A tyrosine near the amino terminus marks the binding site on this target, a carbon-nitrogen hydrolase family protein from Actinomycetes. The binder is a nanobody, numbered sequentially rather than by an antibody scheme. All structures and outcomes here come from computational prediction, not measurement, and real binding may differ.

Target sequence: MSGYGRVGLSICYDAWFPEHSRHLAWMGAELVLNVVQTPTNDRVQEVVISQANAIVNQNFVASVNAAGPHGVGRSLLVDPEGRVRISATGPEDATLVDVIDLDQVANVRQHGTAGVTRPWDQFAENDDTIPLPLYAGQLDPRLWRQTNSPSTPTNLSTAPA

Starting nanobody: QVQLVESGGGLVQPGGSLRLSCAASGSISGFYAVGWYRQAPGKQRELVAHIILGVLLIYADSVKGRFTISRDNAKNTVYLQMNSLKPEDTAVYYCNEISKLDGYLLRFGEDDYSSWGQGTQVTVSS

In silico complex, binder last:
Amino acid sequence: MSGYGRVGLSICYDAWFPEHSRHLAWMGAELVLNVVQTPTNDRVQEVVISQANAIVNQNFVASVNAAGPHGVGRSLLVDPEGRVRISATGPEDATLVDVIDLDQVANVRQHGTAGVTRPWDQFAENDDTIPLPLYAGQLDPRLWRQTNSPSTPTNLSTAPA
Amino acid sequence: QVQLVESGGGLVQPGGSLRLSCAASGSISGFYAVGWYRQAPGKQRELVAHIILGVLLIYADSVKGRFTISRDNAKNTVYLQMNSLKPEDTAVYYCNEISKLDGYLLRFGEDDYSSWGQGTQVTVSS
């Protein structure tokens, strides 16, 4: 049980910037908790954004939106493959309960969906960088490889296994 | 810097209930993340439950369905309601605030806490 999980915090519009969610993934986040207070129907877009962030970073996303009257609800939990595991359908107060295995993050990044969608694993196969001229920087596989947990793959996701 | 004080432990029979309190001393009115841990004699300290930003609740498998973590913002206190207690729940229970690494990332490892309080003893015996 010790040494389990890293949770990235994402507040309001942070989720709208792929760079923020990507930074959390580079820092080793296995679950990103996005907390918002969205009172309008653009919550539909935030739901899609939550699934997209989970897919491209291959980590869990929990998007928690305020219930009425301060928000329109529709909180959800998304797995590393972009599947919605549980969601609230409306603005009412809701408690979402789920059991997740954080080892799924490492497994999906390593093995991909259907054994093929392994962008992080393939990115880390060599030292070729991806330039990011806008930021005067680059994505460097050596840095990605450094973000693995300092403990074994069983540190949080397999305490019951 | 805020200090967290555990209380509410005691001796109960199997099947009984206790409510532990984790009270903040000082001016902080909200916690980023607060966790309950427990340590039985001769064993490693283990996670029991976390509450993160008041909205994400995480439980160890061994306690889910029996324990409930909650926060009372008005009292600046985090509670652990323990029901259906078993002898294997016997331990010293600790609460702690999870340290941030860069303001956006939380870790749930023992290494991510600065110090531990005295804890509160829970003993479940017939």

In the starting model, the nanobody's CDR3 loop pairs with the target strand running from Tyr4 to Leu9, while CDR2 covers a hydrophobic patch around target Leu33. Substituted residues always belong to the binder, and the residues they touch belong to the target. The parent sequence is the best design so far.

## Variant 1

Problem. Glycine replaces Leu53 and phenylalanine replaces Leu56, both CDR2 contacts with Leu33. Phenylalanine also replaces CDR3's Tyr104, whose backbone bonds to Leu9. Is this a predicted downgrade?

Solution. Yes, a large one, with no reliable pose. Glycine removes a hydrophobic side chain, but the three effects cannot be separated.

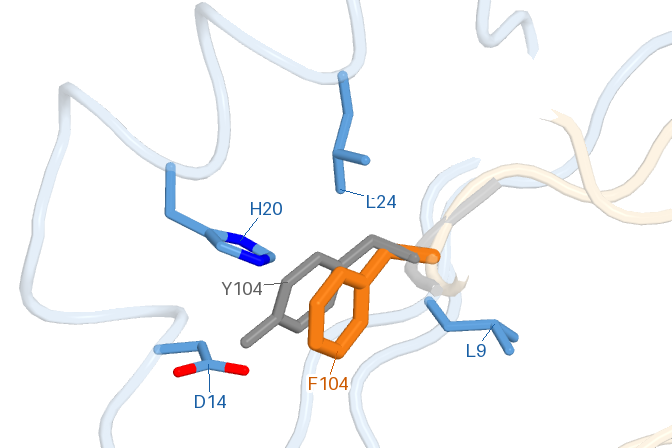
Phenylalanine in place of Tyr104 near target Leu9, His20 and Leu24, with the old side chain gray, the new orange and the target blue. In every panel, a dashed line is a polar contact in that particular model; the text follows the consensus of the predictions, so the two can differ.

## Variant 2

Problem. CDR3's Leu105 rests against Arg6, Met27 and Ala29. With isoleucine in its place, would predicted binding strengthen?

Solution. No, it would weaken. Isoleucine adds Val7 and Leu24 as neighbors, but the binder shifts, so extra contacts need not mean a better fit.

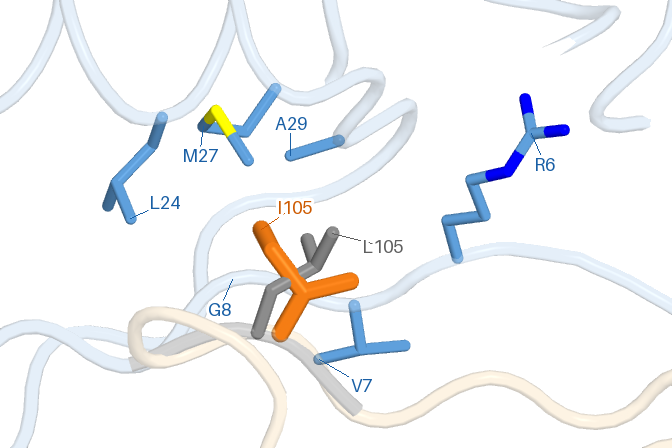
Isoleucine in place of Leu105, near target Arg6, Met27 and Ala29.

## Variant 3

Problem. Phenylalanine replaces CDR2's Val55, which touches Leu33 and Val64, and leucine replaces CDR3's Asp102, which grazes Met27. Determine whether the variant retains, exceeds or falls short of the parent's predicted binding.

Solution. It falls far short, with no dependable pose. The ring may crowd valine's niche, though either substitution could be responsible.

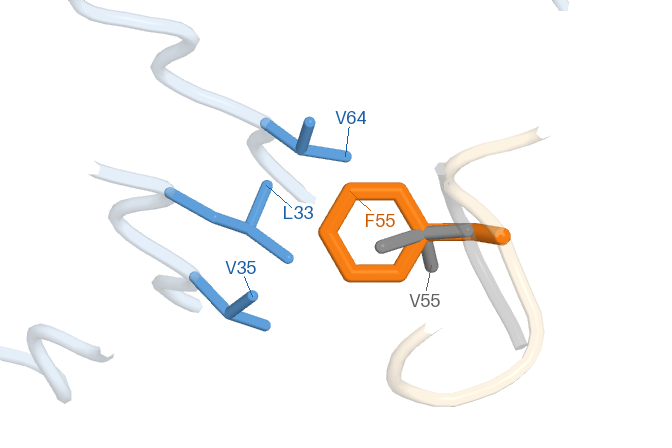
Phenylalanine in place of Val55, overlaid on the earlier pose near target Leu33 and Val64.

## Variant 4

Problem. Leucine replaces Val55 on the Leu33 patch. Isoleucines replace Leu105, beside Met27, and Leu106, which bonds to Val7's backbone and touches Leu9. Is the modelled binder likely to be stickier?

Solution. No, less sticky. The isoleucines preserve their contacts, but the pose moves and Leu55 trades Leu33 for Val35, a possible cost.

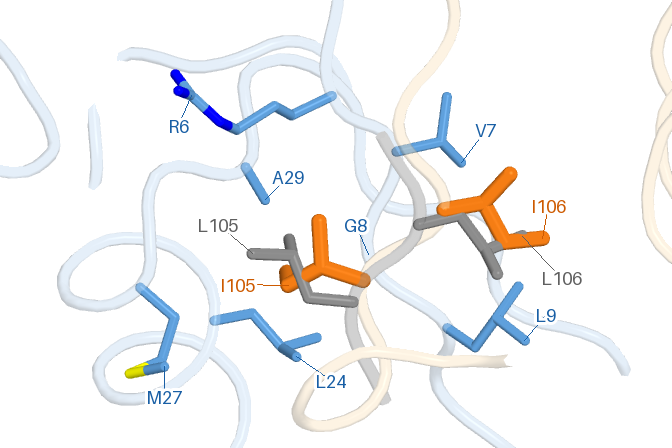
Isoleucines in place of Leu105 and Leu106, near target Val7, Leu9 and Met27.

## Variant 5

Problem. Phenylalanine replaces Leu105, beside Arg6 and Met27. Leucine replaces CDR3's Phe108, which touches Tyr4 and Val7 and bonds to Gly5's backbone. Should we expect a downgrade?

Solution. Yes. Leu108 gains a backbone bond to Tyr4, but Phe105 leaves Arg6 for Gly28 as the binder shifts. Its ring may fit poorly.

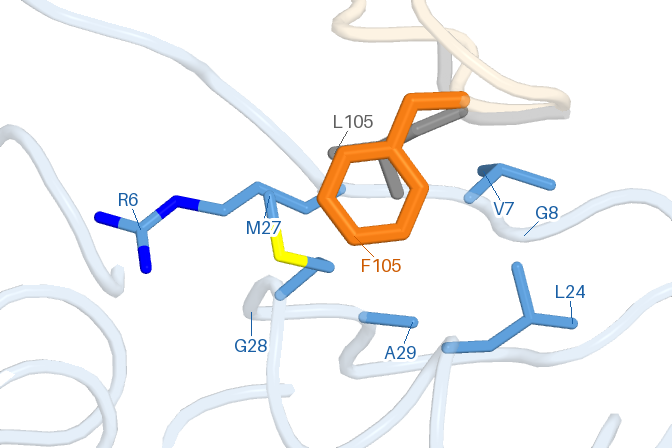
Phenylalanine in place of Leu105, near target Met27, Gly28 and Ala29.

## Variant 6

Problem. CDR2's Ile52 lies against Leu33. With serine in its place, would predicted binding strengthen?

Solution. No, it would weaken sharply, leaving no trustworthy pose. A small polar side chain probably cannot cover this greasy surface.

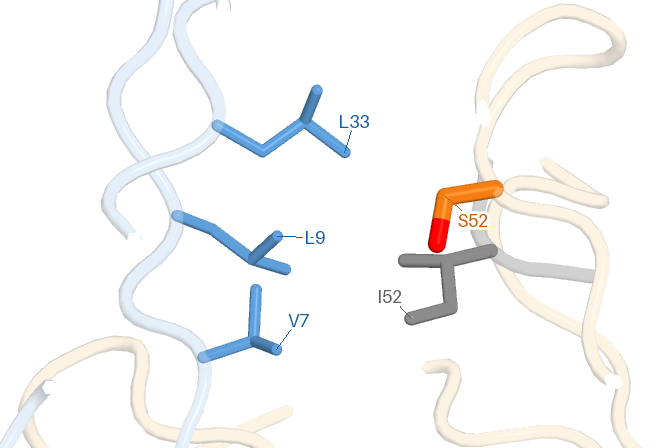
Serine in place of Ile52, near target Val7, Leu9 and Leu33.

## Variant 7

Problem. Isoleucine replaces Leu106 and leucine replaces Phe108, both paired with the target's amino-terminal strand. Determine how predicted binding compares with the parent's.

Solution. It exceeds it, and this becomes the parent sequence. Ile106 keeps its contacts, binder Leu108 and framework Leu47 gain bonds to Tyr4's backbone, and binder Ile52 reaches Val7. Better strand pairing is plausible, though neither substitution is isolated.

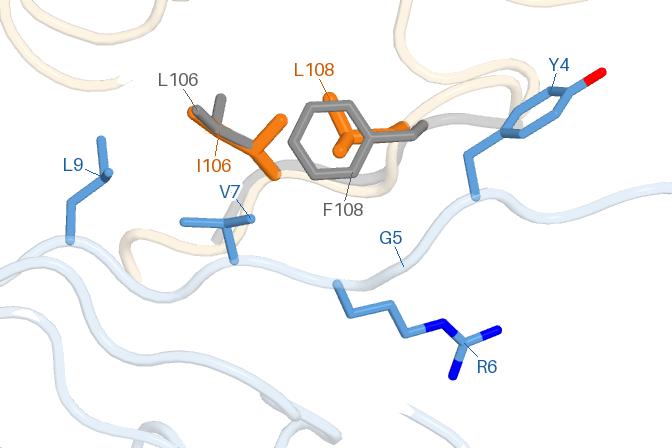
Isoleucine in place of Leu106 and leucine in place of Phe108, along target Tyr4 to Leu9.

## Variant 8

Problem. Tyrosine replaces Leu53, which touches Leu9 and Leu33. Glycine replaces Asp102, which has no steady partner, and phenylalanine replaces Ile106, beside Leu9. Is the modelled binder stickier?

Solution. No, less sticky. Phe106 preserves its contacts, but the pose changes and Tyr53 exchanges Leu33 for Val35. The rings may be too bulky.

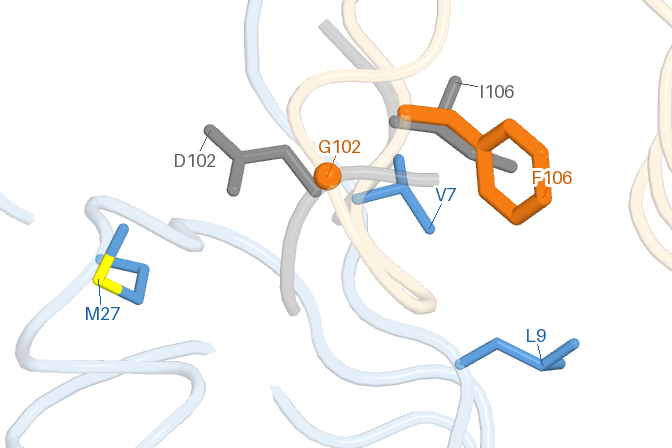
Phenylalanine in place of Ile106 and glycine in place of Asp102, near target Val7, Leu9 and Met27.

## Variant 9

Problem. CDR3's Arg107 lies against Arg6, another positive charge. Is methionine in its place a predicted downgrade?

Solution. Yes. Methionine still touches Arg6 and removes the like charge, while binder Tyr104 loses His20. The contacts do not clearly explain the decline.

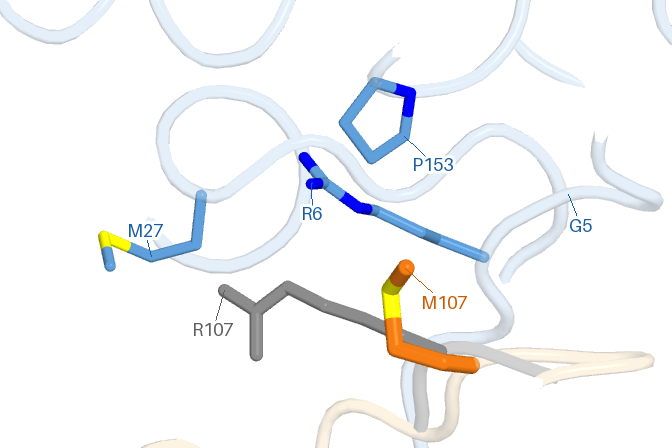
Methionine in place of Arg107, beside target Arg6.

## Variant 10

Problem. Leucine replaces CDR1's Phe31, which has no steady partner. Phenylalanine replaces Tyr104, beside His20, and histidine replaces Leu105, beside Met27. Would predicted binding strengthen?

Solution. No, it would weaken. Phe104 moves to Leu24 and His105 bonds to that residue's backbone, but binder Leu47 and Leu108 lose their Tyr4 bonds, which may outweigh the gain.

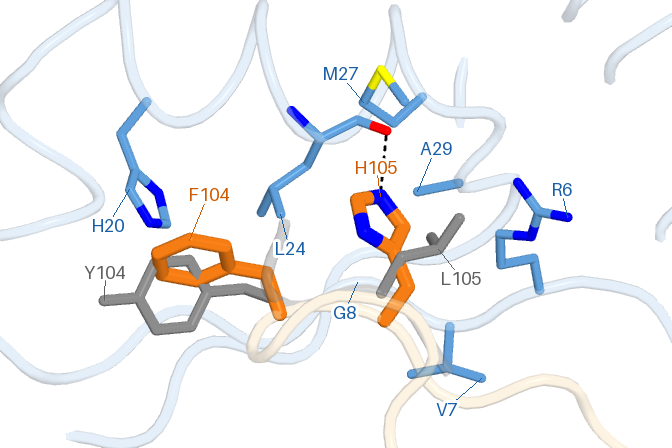
Histidine in place of Leu105 and phenylalanine in place of Tyr104, near target His20, Leu24 and Met27.

## Variant 11

Problem. Aspartate replaces CDR3's Leu101, which touches Leu9, and tyrosine replaces Leu108, which bonds to Tyr4 and Gly5. Determine how predicted binding compares.

Solution. It falls far short. The binder shifts, Asp101 leaves Leu9, and Tyr108 touches more residues but loses the Tyr4 bond. A charge probably suits the hydrophobic Leu9 poorly.

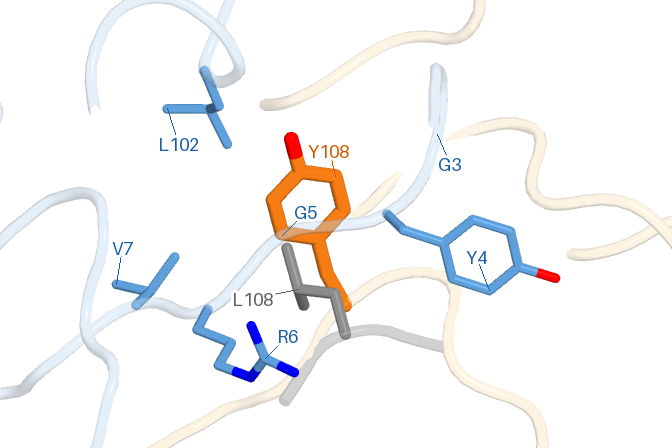
Tyrosine in place of Leu108, near target Gly3, Tyr4, Gly5 and Val7.

## Variant 12

Problem. Leucine replaces Val55, beside Leu33 and Val64. In CDR3, valine replaces Ile98, which has no steady partner, and glutamate replaces Gly103, which skims His23 and Leu24. Is the modelled binder stickier?

Solution. No, much less sticky. The pose moves, Leu55 again exchanges Leu33 for Val35, and neither Val98 nor Glu103 finds a lasting partner. Losing glycine's flexibility may contribute.

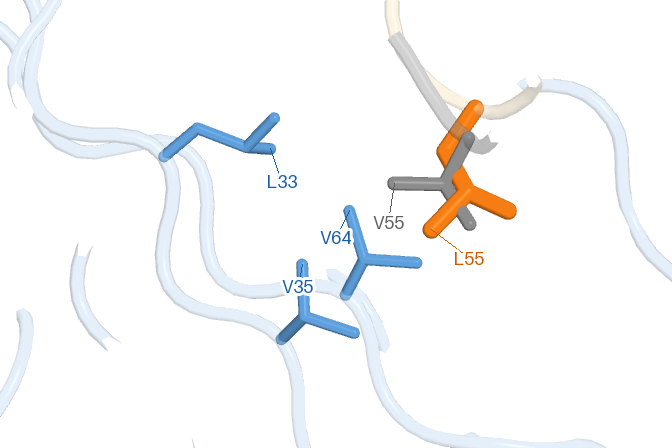
Leucine in place of Val55, near target Leu33, Val35 and Val64.

## Variant 13

Problem. Leu108 touches Tyr4 and Gly5 and bonds to both backbones. Is methionine in its place a predicted downgrade?

Solution. Yes. Methionine reaches Val7, but both it and binder Leu47 lack the Tyr4 bond. Leucine's shape may hold the backbones together better.

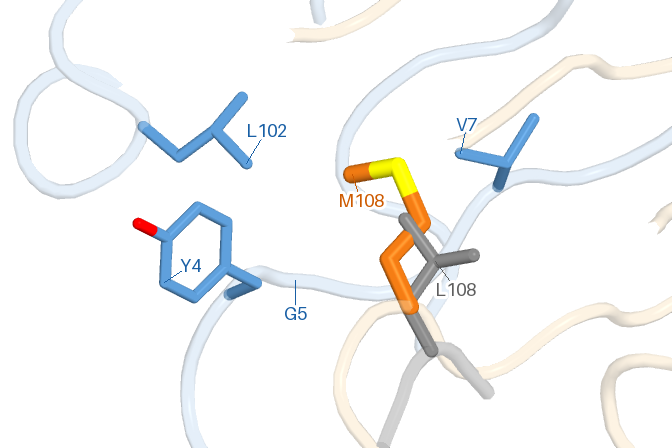
Methionine in place of Leu108, near target Tyr4, Gly5 and Val7.

## Variant 14

Problem. CDR1's Val34 makes no steady target contact. With serine in its place, would predicted binding strengthen?

Solution. Yes, and this becomes the parent sequence. Serine has no steady contact either, so its effect is presumably indirect. The binder resettles: its Tyr37 meets Tyr4, Val55 bonds to Leu96's backbone and Leu56 reaches Leu31, although Leu47 loses its Tyr4 bond.

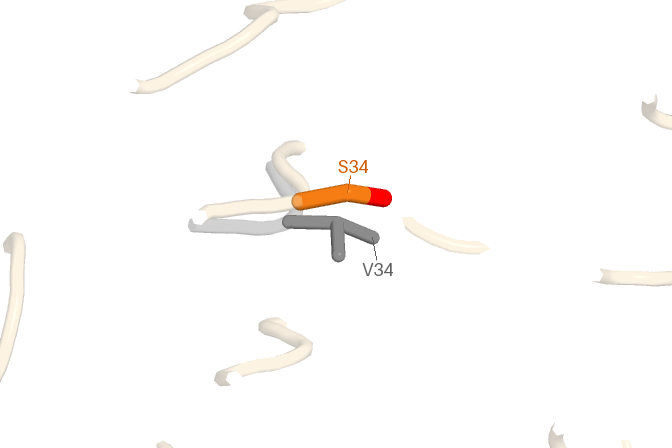
Serine in place of Val34, with the old binder overlaid on the new pose and no target residue close enough to draw.

## Variant 15

Problem. Tyrosine alone replaces Leu108, which now touches Tyr4, Gly5 and Val7. Determine how predicted binding compares.

Solution. It falls short. Tyr108 adds Gly3 but loses the Tyr4 bond, and binder Val55 and Leu57 lose their bonds to Leu96. The larger ring seems to displace the binder.

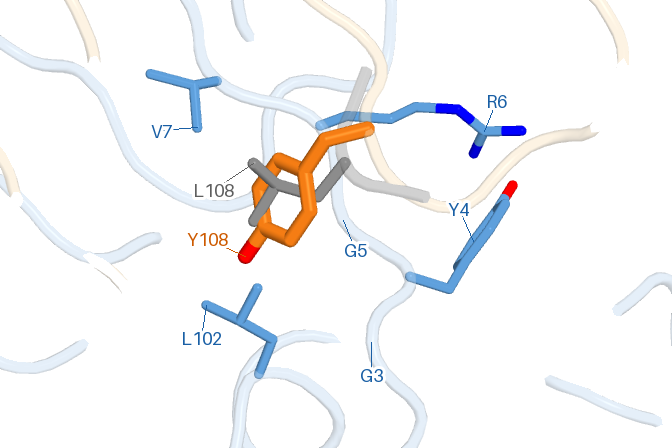
Tyrosine in place of Leu108, beside target Gly3, Tyr4 and Val7.

## Variant 16

Problem. Valine replaces Leu53, beside Leu33, and glycine replaces Leu105, beside Met27 and Ala29. Is the modelled binder stickier?

Solution. No, far less sticky. Val53 keeps Leu33 and adds Leu9, but Gly105 only brushes Val7 and Gly8, and CDR2 loses backbone bonds to Leu96 and Asp98. The missing side chain at 105 is the likelier cause.

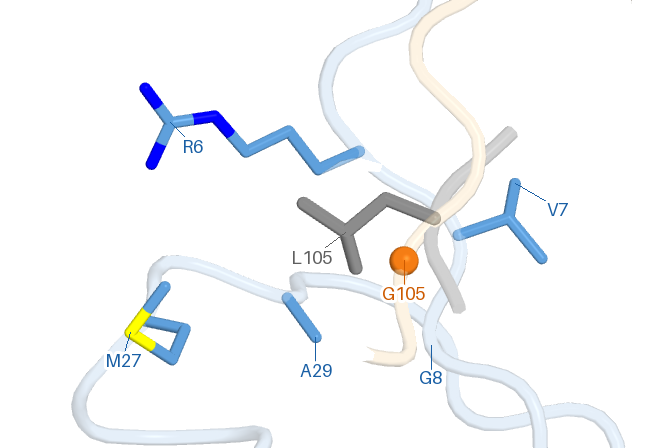
Glycine in place of Leu105, near target Val7, Met27 and Ala29.

## Variant 17

Problem. Isoleucine replaces CDR2's Leu57, which touches Val97 and bonds to the Leu96 and Asp98 backbones. Isoleucine also replaces Leu105, beside Met27 and Ala29, and aspartate replaces CDR3's Glu110, which grazes Ser2, Gly3 and Arg6. Is this a predicted downgrade?

Solution. No, an upgrade, and it becomes the parent sequence. Ile57 adds Thr95, Ile105 adds Arg6 and Val7, and Asp110 settles against Ser2. Isoleucine's beta branching suits strands, but the credit cannot be divided. Since Ile105 alone lost ground earlier, it either depends on context or is carried by the others.

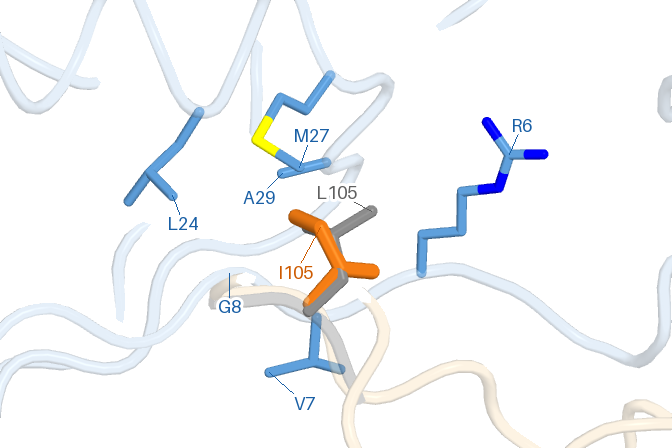
Isoleucine in place of Leu105, near target Arg6, Val7, Met27 and Ala29.

## Variant 18

Problem. Val55 touches Leu33 and Val64 and bonds to Leu96's backbone. With isoleucine in its place, would predicted binding strengthen?

Solution. No, it would stay about the same, so valine remains. Isoleucine keeps these contacts and adds Val35. Unlike leucine, it shares valine's branching, which may preserve the Leu33 contact.

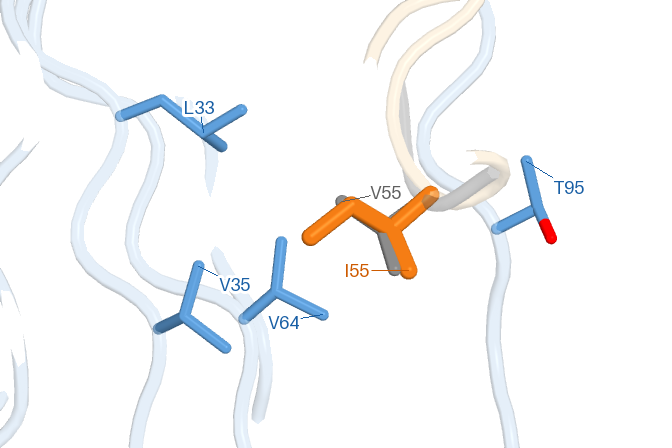
Isoleucine in place of Val55, near target Leu33, Val35 and Val64.

## What the predictions favor

The best design is variant 17, carrying Ser34, Ile57, Ile105, Ile106, Leu108 and Asp110. It is predicted to bind far better than the starting nanobody, with a confidently modelled interface.

Final sequence: QVQLVESGGGLVQPGGSLRLSCAASGSISGFYASGWYRQAPGKQRELVAHIILGVLIIYADSVKGRFTISRDNAKNTVYLQMNSLKPEDTAVYYCNEISKLDGYIIRLGDDDYSSWGQGTQVTVSS

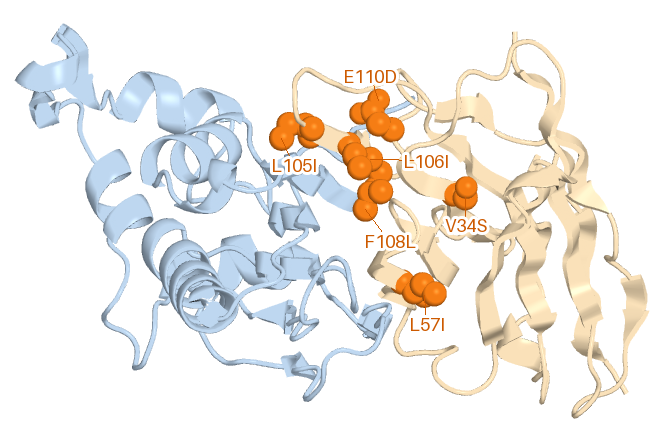
The final complex, with the target pale blue, the binder pale orange and side chains that differ from the start as orange spheres.

The predictions favor backbone pairing with two target strands. Binder positions 104, 106 and 108 follow Tyr4 to Leu9, while 55, 57 and 59 follow Leu96 to Asp98. Aliphatic side chains fill in around them: isoleucine at 52, leucine at 53 and valine or isoleucine at 55 cover target Leu33, and leucine at 101 and isoleucine at 106 cover Leu9. Position 105 suits leucine or isoleucine against Met27 and Ala29. Leucine at 108, the only residue tried there that bonds to Tyr4's backbone, outperforms methionine and tyrosine. Away from the interface, serine is preferred to valine at 34.

The clearest things to avoid are serine at 52 and methionine in place of Arg107, despite the like charge nearby. Aromatic rings at 53, 55, 105 or 106, glycine at 53 or 105, leucine at 55 and aspartate at 101 also look unfavorable, though each appears only alongside other substitutions.